User: The target is S-adenosylmethionine decarboxylase proenzyme from the Parcubacteria group, possibly a single domain: MAAKKTRIYGLHLMIDGYDADKEKLADVSLIYKTLLEMPALINMQHVGFPHIIQFKEAEIAGLSGFIFIVESHISIHTYSNKGFISMDAYSCKTFDPDILIKHIKETFGVQTMETNTVVRGKRFPINFRDPADKHFDSETNKRGNR

The starting binder is: HQTEADRAKFREFAREFRKSLAQYRRDAAAGADPDDLRLQLYQQILPAKFFVERNPVTDAQWQEVLRLLRALREAAKDDADLVRKVDAVMAQ

This is the structural model for those sequences.
């Protein structure tokens, strides 16, 4: 058989939230705490600490925060004066997106949400003779071989 | 007694805290935006606050956290709100 073993690489959750609580969207401590807590909610380990920057564009104040996880990253962007939050959670382990969707909605008082969940790297290559690839074996069988 | 993993997490925390404060000082000397400088100081309080809440800390390590927070407090001395926030963490 010439077919190579592959698996999906990961899952990418994208959230765009509207009409959120403007004070919470501007709260640096809340954004920091949220980034620090969300990996554990989906059974993942953060790497290092959240990093937050601020920006202004045409007098619109915004915050952007990011944290690495072992499996990839989580990011949050807010425009507090617009009541808008944008969030990404990307991981090479599967997770339940609804856990994070609920958490963001409750934490920032989001009234209306757009969510997308996308499978990434559908042909991620696996070589079981490579020691670095051995932990993917059970995930490959569960998600199907490609 | 602390595990080696606990000690390693503390060393990483302390290393990153010192790096962030050094970066703040370089950015301040370079004339960075005052609002950005304030955010650097504010968010640096948060690692200390959340590290102590989530990890075991020996008495010796707590004294080092206090030393780091005093250095941060000195950097933030002209901002009464940040000083209050630092003092709240030091009172833990």
């Amino acid at each position: 058989m010439a077919a190579k073993k592959t698996r999906i690489y990961g899952l990418h959750l994208m959230i765009d939230g509207y009409d959120a609580d403007k004070e919470k969207l501007a709260d640096v401590s809340l954004i920091y705490k949220t980034l620090l807590e969300m990996p554990a909610l989906i059974n993942m380990q953060h790497v290092g600490f959240p990093h937050i920057i601020q920006f202004k564009e045409a007098e619109i104040a915004g915050l952007s925060g990011f944290i690495f996880i072992v499996e990839s990253h989580i990011s949050i962007h807010t425009y507090s004066n617009k009541g808008f939050i944008s969030m990404d959670a990307y991981s090479c382990k599967t997770f339940d997106p609804d856990i994070l969707i609920k958490h963001i909605k409750e934490t920032f008082g989001v009234q209306t949400m757009e969510t997308n969940t996308v499978v990434r790297g559908k042909r991620f290559p696996i070589n079981f003779r490579d020691p670095a690839d051995k932990h993917f074996d059970s995930e490959t069988n569960k998600r199907g071989n490609r | 007694h602390q595990t080696e993993a606990d000690r390693a997490k503390f060393r990483e925390f302390a290393r990153e805290f010192r790096k962030s404060l050094a970066q703040y000082r370089r950015d301040a000397a370079a004339g960075a935006d005052p609002d950005d400088l304030r955010l650097q100081l504010y968010q640096q309080i948060l690692p200390a606050k959340f590290f102590v809440e989530r990890n075991p800390v020996t008495d010796a390590q707590w004294q080092e956290v206090l030393r780091l927070l005093r250095a941060l407090r000195e950097a933030a001395k002209d901002d009464a709100d940040l000083v209050r926030k630092v003092d709240a963490v030091m009172a833990q």

Where do they meet?

Advisor: The site spans the target's helical V28, S29, Y32, K33, L36 and E37, loop residues G48 to P50, and strand residues H51 to Q54 and K56. The binder's second helix supplies most contacts, while F13 in its first helix reaches target F49. All structures and outcomes here are computed predictions, with no experimental measurement behind them.

User: Each round substitutes binder residues in the template, the best design so far. What about E12Q/P47D? E12 grazes target G48, and P47 rests against target Y32 and F49.

Advisor: It outperforms the start by a wide margin in silico and becomes the template. D47 hydrogen-bonds to target Y32 and still touches F49, binder Q43 gains contact with target Y32 and H51, and Q12 has no steady partner. Removing a proline may relax the helix, though neither substitution is tested alone.

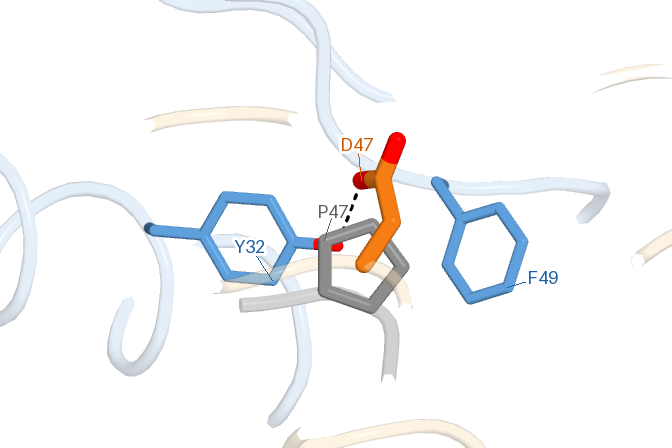
P47D beside target Y32 and F49, with the old side chain gray, the new one orange and target residues blue. Each close-up shows one of several predicted models, with close polar atoms joined by dashes; the text follows the consensus of the predictions, so the two can differ.

User: Next is F13L/D35E. F13 touches target F49, while D35 makes a backbone hydrogen bond to target Q54 and a salt bridge with K56.

Advisor: Predicted binding is much weaker, and no reliable pose emerges. Leucine may cover the target's ring less well, or glutamate's extra length may misplace the charge.

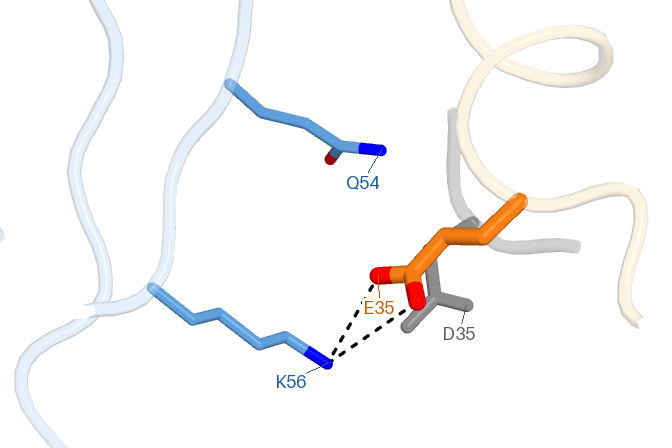
D35E with target Q54 and K56.

User: And L46F/F51Y? L46 nestles against target V28, S29 and Y32; F51 has no stable contact.

Advisor: This comes out far behind in the prediction, with the binder's placement uncertain. A rigid ring may not fit leucine's space, although the added hydroxyl at 51 could also matter.

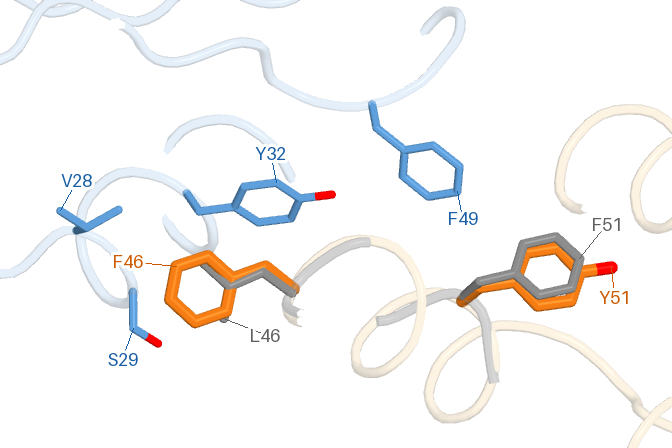
L46F/F51Y near target V28, S29, Y32 and F49.

User: How does L39D/Y42N fare? L39 lies against target V28, I52, I53 and Q54, and Y42 also touches V28.

Advisor: Predicted affinity is far lower, and the docking is unreliable. Small polar side chains probably cover this greasy patch poorly, and burying aspartate's charge is costly.

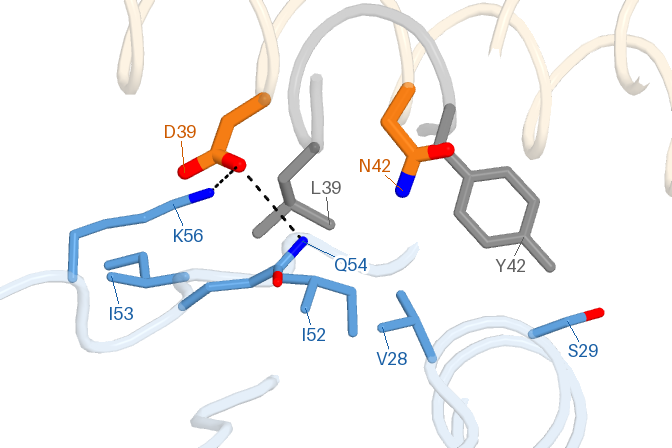
L39D/Y42N among target V28, S29, I52, I53, Q54 and K56.

User: What about L39Y/R54H? L39 occupies that same patch, and R54 leans on target L36.

Advisor: It underperforms badly in silico, without a trustworthy pose. Tyrosine may be too bulky at 39, or histidine may cover target L36 poorly.

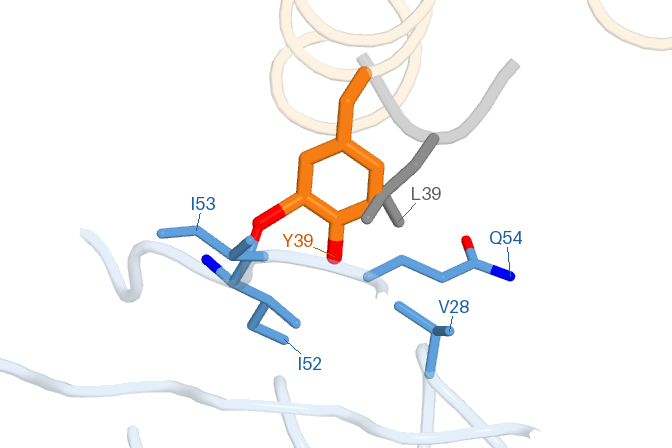
L39Y with target V28, I52, I53 and Q54.

User: And Y42F/F51V, where Y42 touches target V28 and F51 has no regular partner?

Advisor: The pair comes out behind in the prediction. F42 retains target V28, V51 reaches F49, and binder D47 adds a backbone hydrogen bond to target Y32. However, binder F50 loses target K33 and binder R54 loses target L36, suggesting a slight shift of the helix.

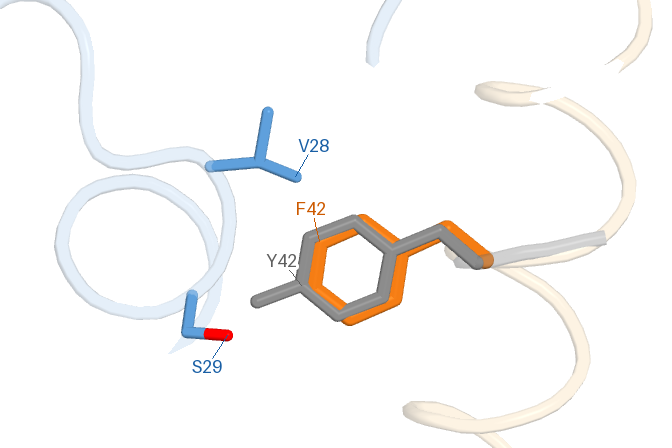
Y42F beside target V28 and S29.

User: Now L46N/D47N. L46 meets target V28, S29 and Y32; D47 hydrogen-bonds to Y32 and touches F49.

Advisor: Predicted binding is far weaker, and the complex is poorly defined. Asparagine gives up leucine's nonpolar surface, and two asparagines together may destabilize the helix.

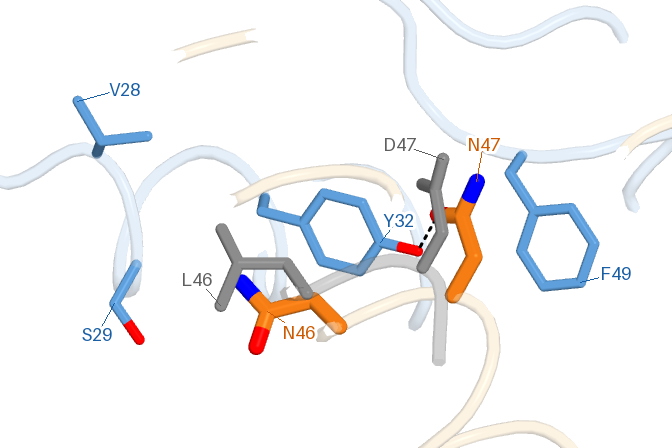
L46N/D47N with target V28, S29, Y32 and F49.

User: What does L39P/Y42A do? Both old residues touch target V28, and L39 also reaches I52 to Q54.

Advisor: It falls far behind in the prediction, with no dependable pose. Proline can disrupt a helix and alanine removes most of tyrosine's surface, so either could be responsible.

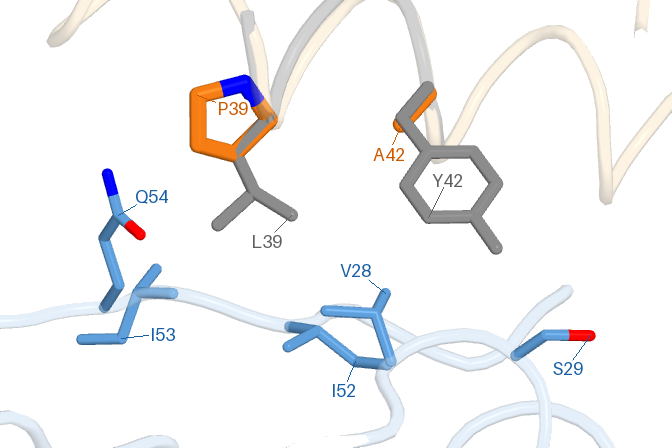
L39P/Y42A overlaid on the template's pose, with target V28, S29, I52, I53 and Q54.

User: And D47K/R54F? D47 contacts target Y32 and F49, while R54 rests on target L36.

Advisor: Predicted affinity is higher, making this the new template. K47 keeps target F49 but drops the Y32 hydrogen bond, and F54 lies against target L36. Binder E16 gains target F49, while binder Q43 loses target H51. Phenylalanine plausibly suits the nonpolar L36, but its share of the gain cannot be separated from lysine's.

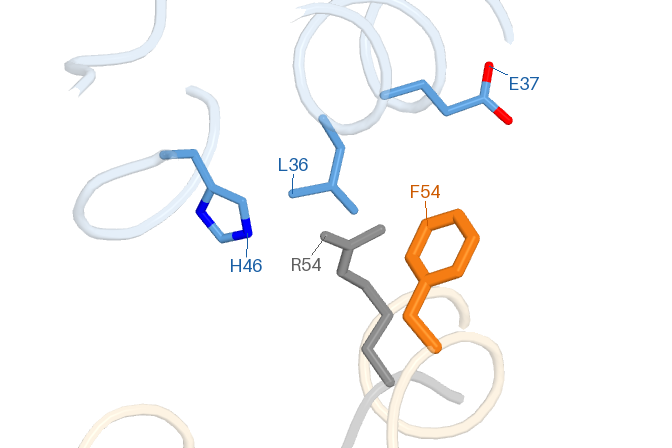
R54F near target L36, E37 and H46.

User: Next, E16L/L46D. E16 touches target F49, and L46 sits against target V28, S29 and Y32.

Advisor: The variant underperforms heavily in silico and finds no convincing placement. A charge facing target V28 and Y32 is a likely cause, though E16L may contribute.

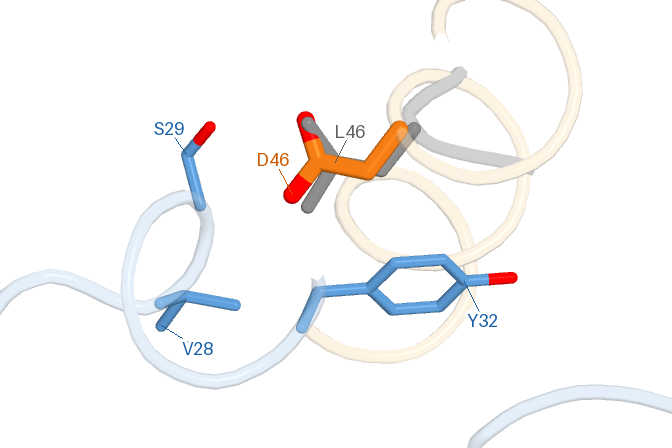
L46D overlaid on the template's pose, with target V28, S29 and Y32.

User: What about E16R/L46I, replacing the same residues with the same partners?

Advisor: Predicted binding is much weaker. Both new residues keep those partners; binder K47 gains target Y32, and binder L39 loses target I52. Isoleucine branches closer to the backbone and may seat the helix differently, but the charge reversal at 16 is another candidate.

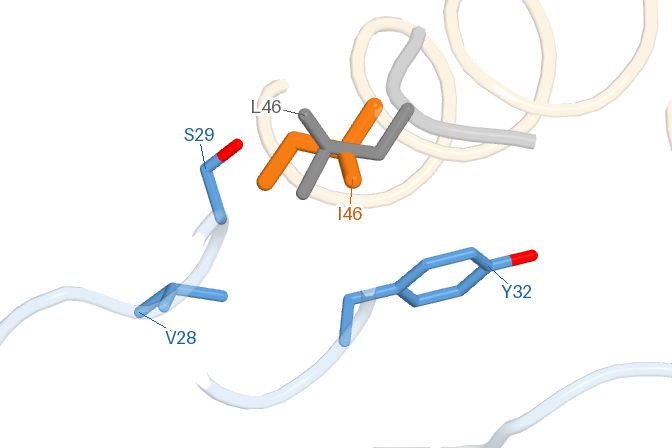
L46I against target V28, S29 and Y32.

User: And F13E/E16P? Both old residues touch target F49.

Advisor: Here predicted affinity is lower. E13 still reaches target F49, P16 has no steady contact, and binder D35 no longer nestles against target K56. Losing an aromatic partner for F49 or distorting the first helix could explain it.

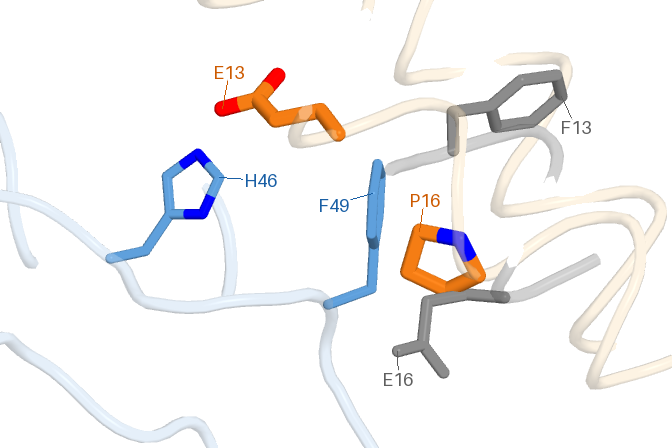
F13E/E16P near target H46 and F49.

User: How about L39I/L46F? These leucines share target V28, with L39 extending to the strand and L46 to S29 and Y32.

Advisor: It comes out far behind in the prediction, and its pose is uncertain. Both positions stay hydrophobic, which suggests that shape matters at one or both.

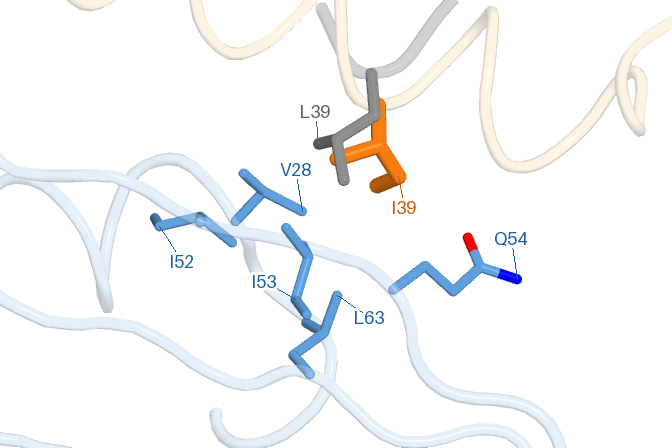
L39I with target V28, I52, I53, Q54 and L63.

User: And L39I/K47Y? L39 touches target V28 and I52 to Q54, and K47 touches target F49.

Advisor: Predicted affinity drops sharply. Both replacements keep those contacts, and binder D33 gains a salt bridge with target K56. But binder F13 and E16 lose target F49, and binder D35 loses its backbone bond to target Q54. Tyrosine may crowd the first helix away, or isoleucine may shift the fit along the strand.

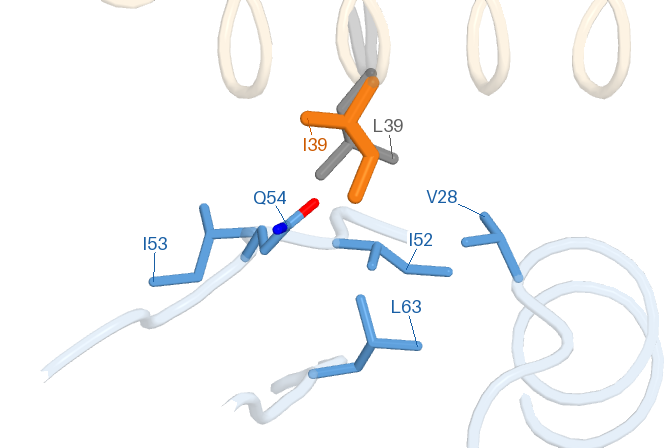
L39I beside target V28, I52, I53, Q54 and L63.

User: Now D6E/L46F. D6, in the first helix, has no steady contact; L46 meets target V28, S29 and Y32.

Advisor: This underperforms greatly in silico. F46 touches the same target residues and E6 has no lasting partner, so the contacts do not explain the drop. Since D6E is conservative and outside the interface, the ring at 46 is the likelier cause.

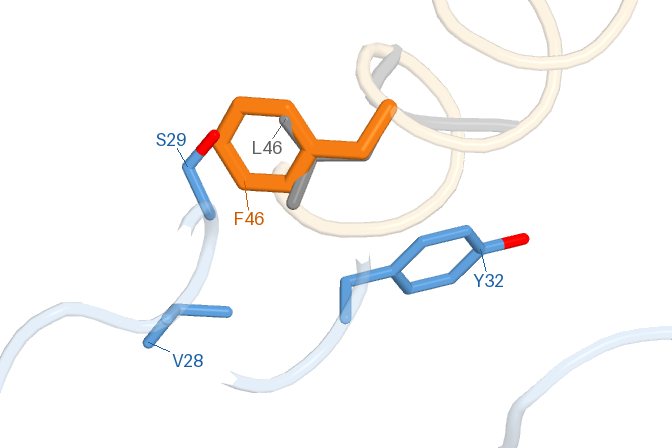
L46F against target V28, S29 and Y32.

User: What about D36Q/K47M? D36 hydrogen-bonds to target Q54, and K47 lies along target F49.

Advisor: Predicted binding is about the same, so the template stays. Q36 bonds to the backbone of target Q54 and M47 keeps F49, while binder D35 loses its close packing with target K56. A polar group at 36 and a flexible chain at 47 may suffice, whether charged or not.

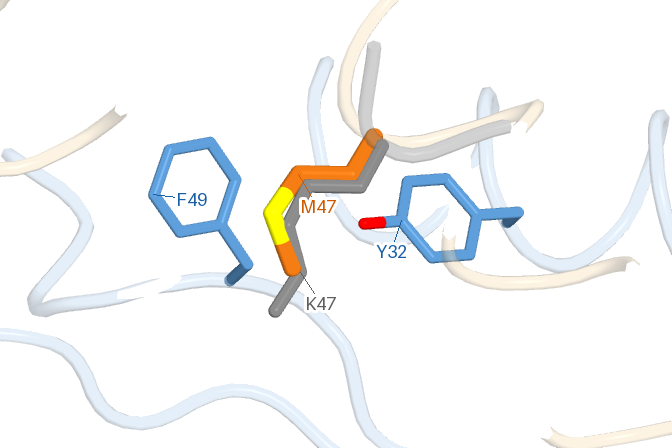
K47M with target Y32 and F49.

User: And Q12M/L46Y? Q12 brushes target G48 and F49, while L46 contacts target V28, S29 and Y32.

Advisor: The prediction puts it far behind. M12 settles against target F49 and Y46 keeps leucine's partners, but binder Y42 loses target V28. A larger ring at 46 may displace that neighbor one turn away, though M12 is not ruled out.

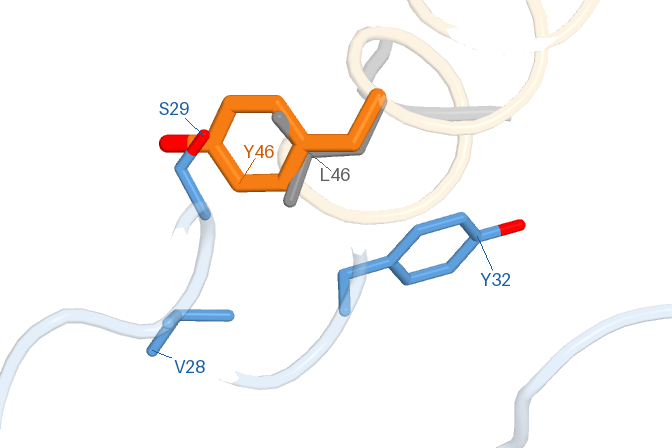
L46Y beside target V28, S29 and Y32.

User: How does D36I/L39W do? D36 bonds to target Q54, and L39 spans target V28 and I52 to Q54.

Advisor: Predicted affinity is much lower, with no credible pose. Isoleucine's side chain cannot hydrogen-bond, and tryptophan probably overfills leucine's space.

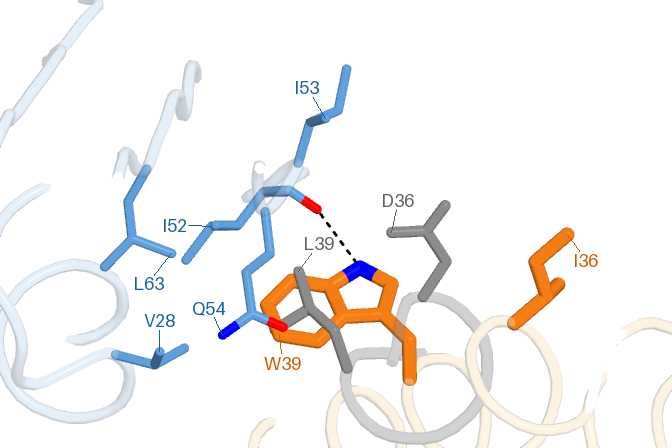
D36I/L39W among target V28, I52, I53, Q54 and L63.

User: And K47N/F50I? K47 touches target F49, and F50 covers target Y32, K33 and L36.

Advisor: Predicted binding is far weaker, and the placement is unresolved. Isoleucine may not span what the ring covers, and asparagine offers target F49 little nonpolar surface.

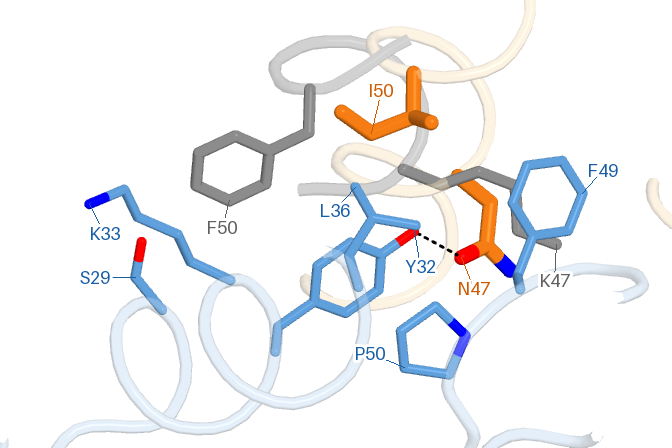
K47N/F50I with target S29, Y32, K33, L36, F49 and P50.

User: Which design is best overall?

Advisor: The template made by D47K/R54F, which carries E12Q/P47K/R54F relative to the start. It far outperforms the start in silico, and its interface is predicted with confidence.

Its sequence is: HQTEADRAKFRQFAREFRKSLAQYRRDAAAGADPDDLRLQLYQQILKAKFFVEFNPVTDAQWQEVLRLLRALREAAKDDADLVRKVDAVMAQ

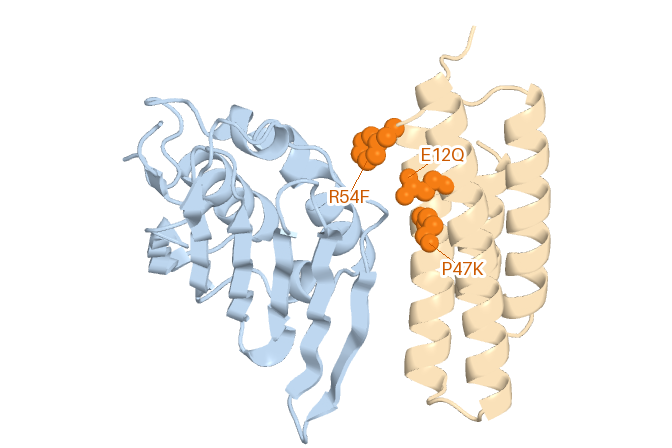
The whole final complex, with the target pale blue, the binder pale orange and side chains that differ from the start as orange spheres.

User: So what does this target want from a binder?

Advisor: The predictions favor a helix with a closely fitted hydrophobic face. Leucine is favored at 39, against target V28 and the strand, and at 46, against target V28, S29 and Y32. Aromatic Y42, F50 and F54 extend that face over target V28, Y32, K33 and L36. Target F49 is surrounded by binder F13, E16, F51 and a flexible chain at 47, where lysine or methionine appears acceptable.

Along the target's strand, the predictions favor polar partners: binder D35 for target Q54 and K56, aspartate or glutamine at 36 for Q54, and binder Q43 for the backbone of target I52.

They disfavor rings, polar groups and even isoleucine at 39 and 46, as well as new prolines in the helices and a smaller residue at 50. Because the substitutions come in pairs, each preference is an inference, best supported at the two leucines.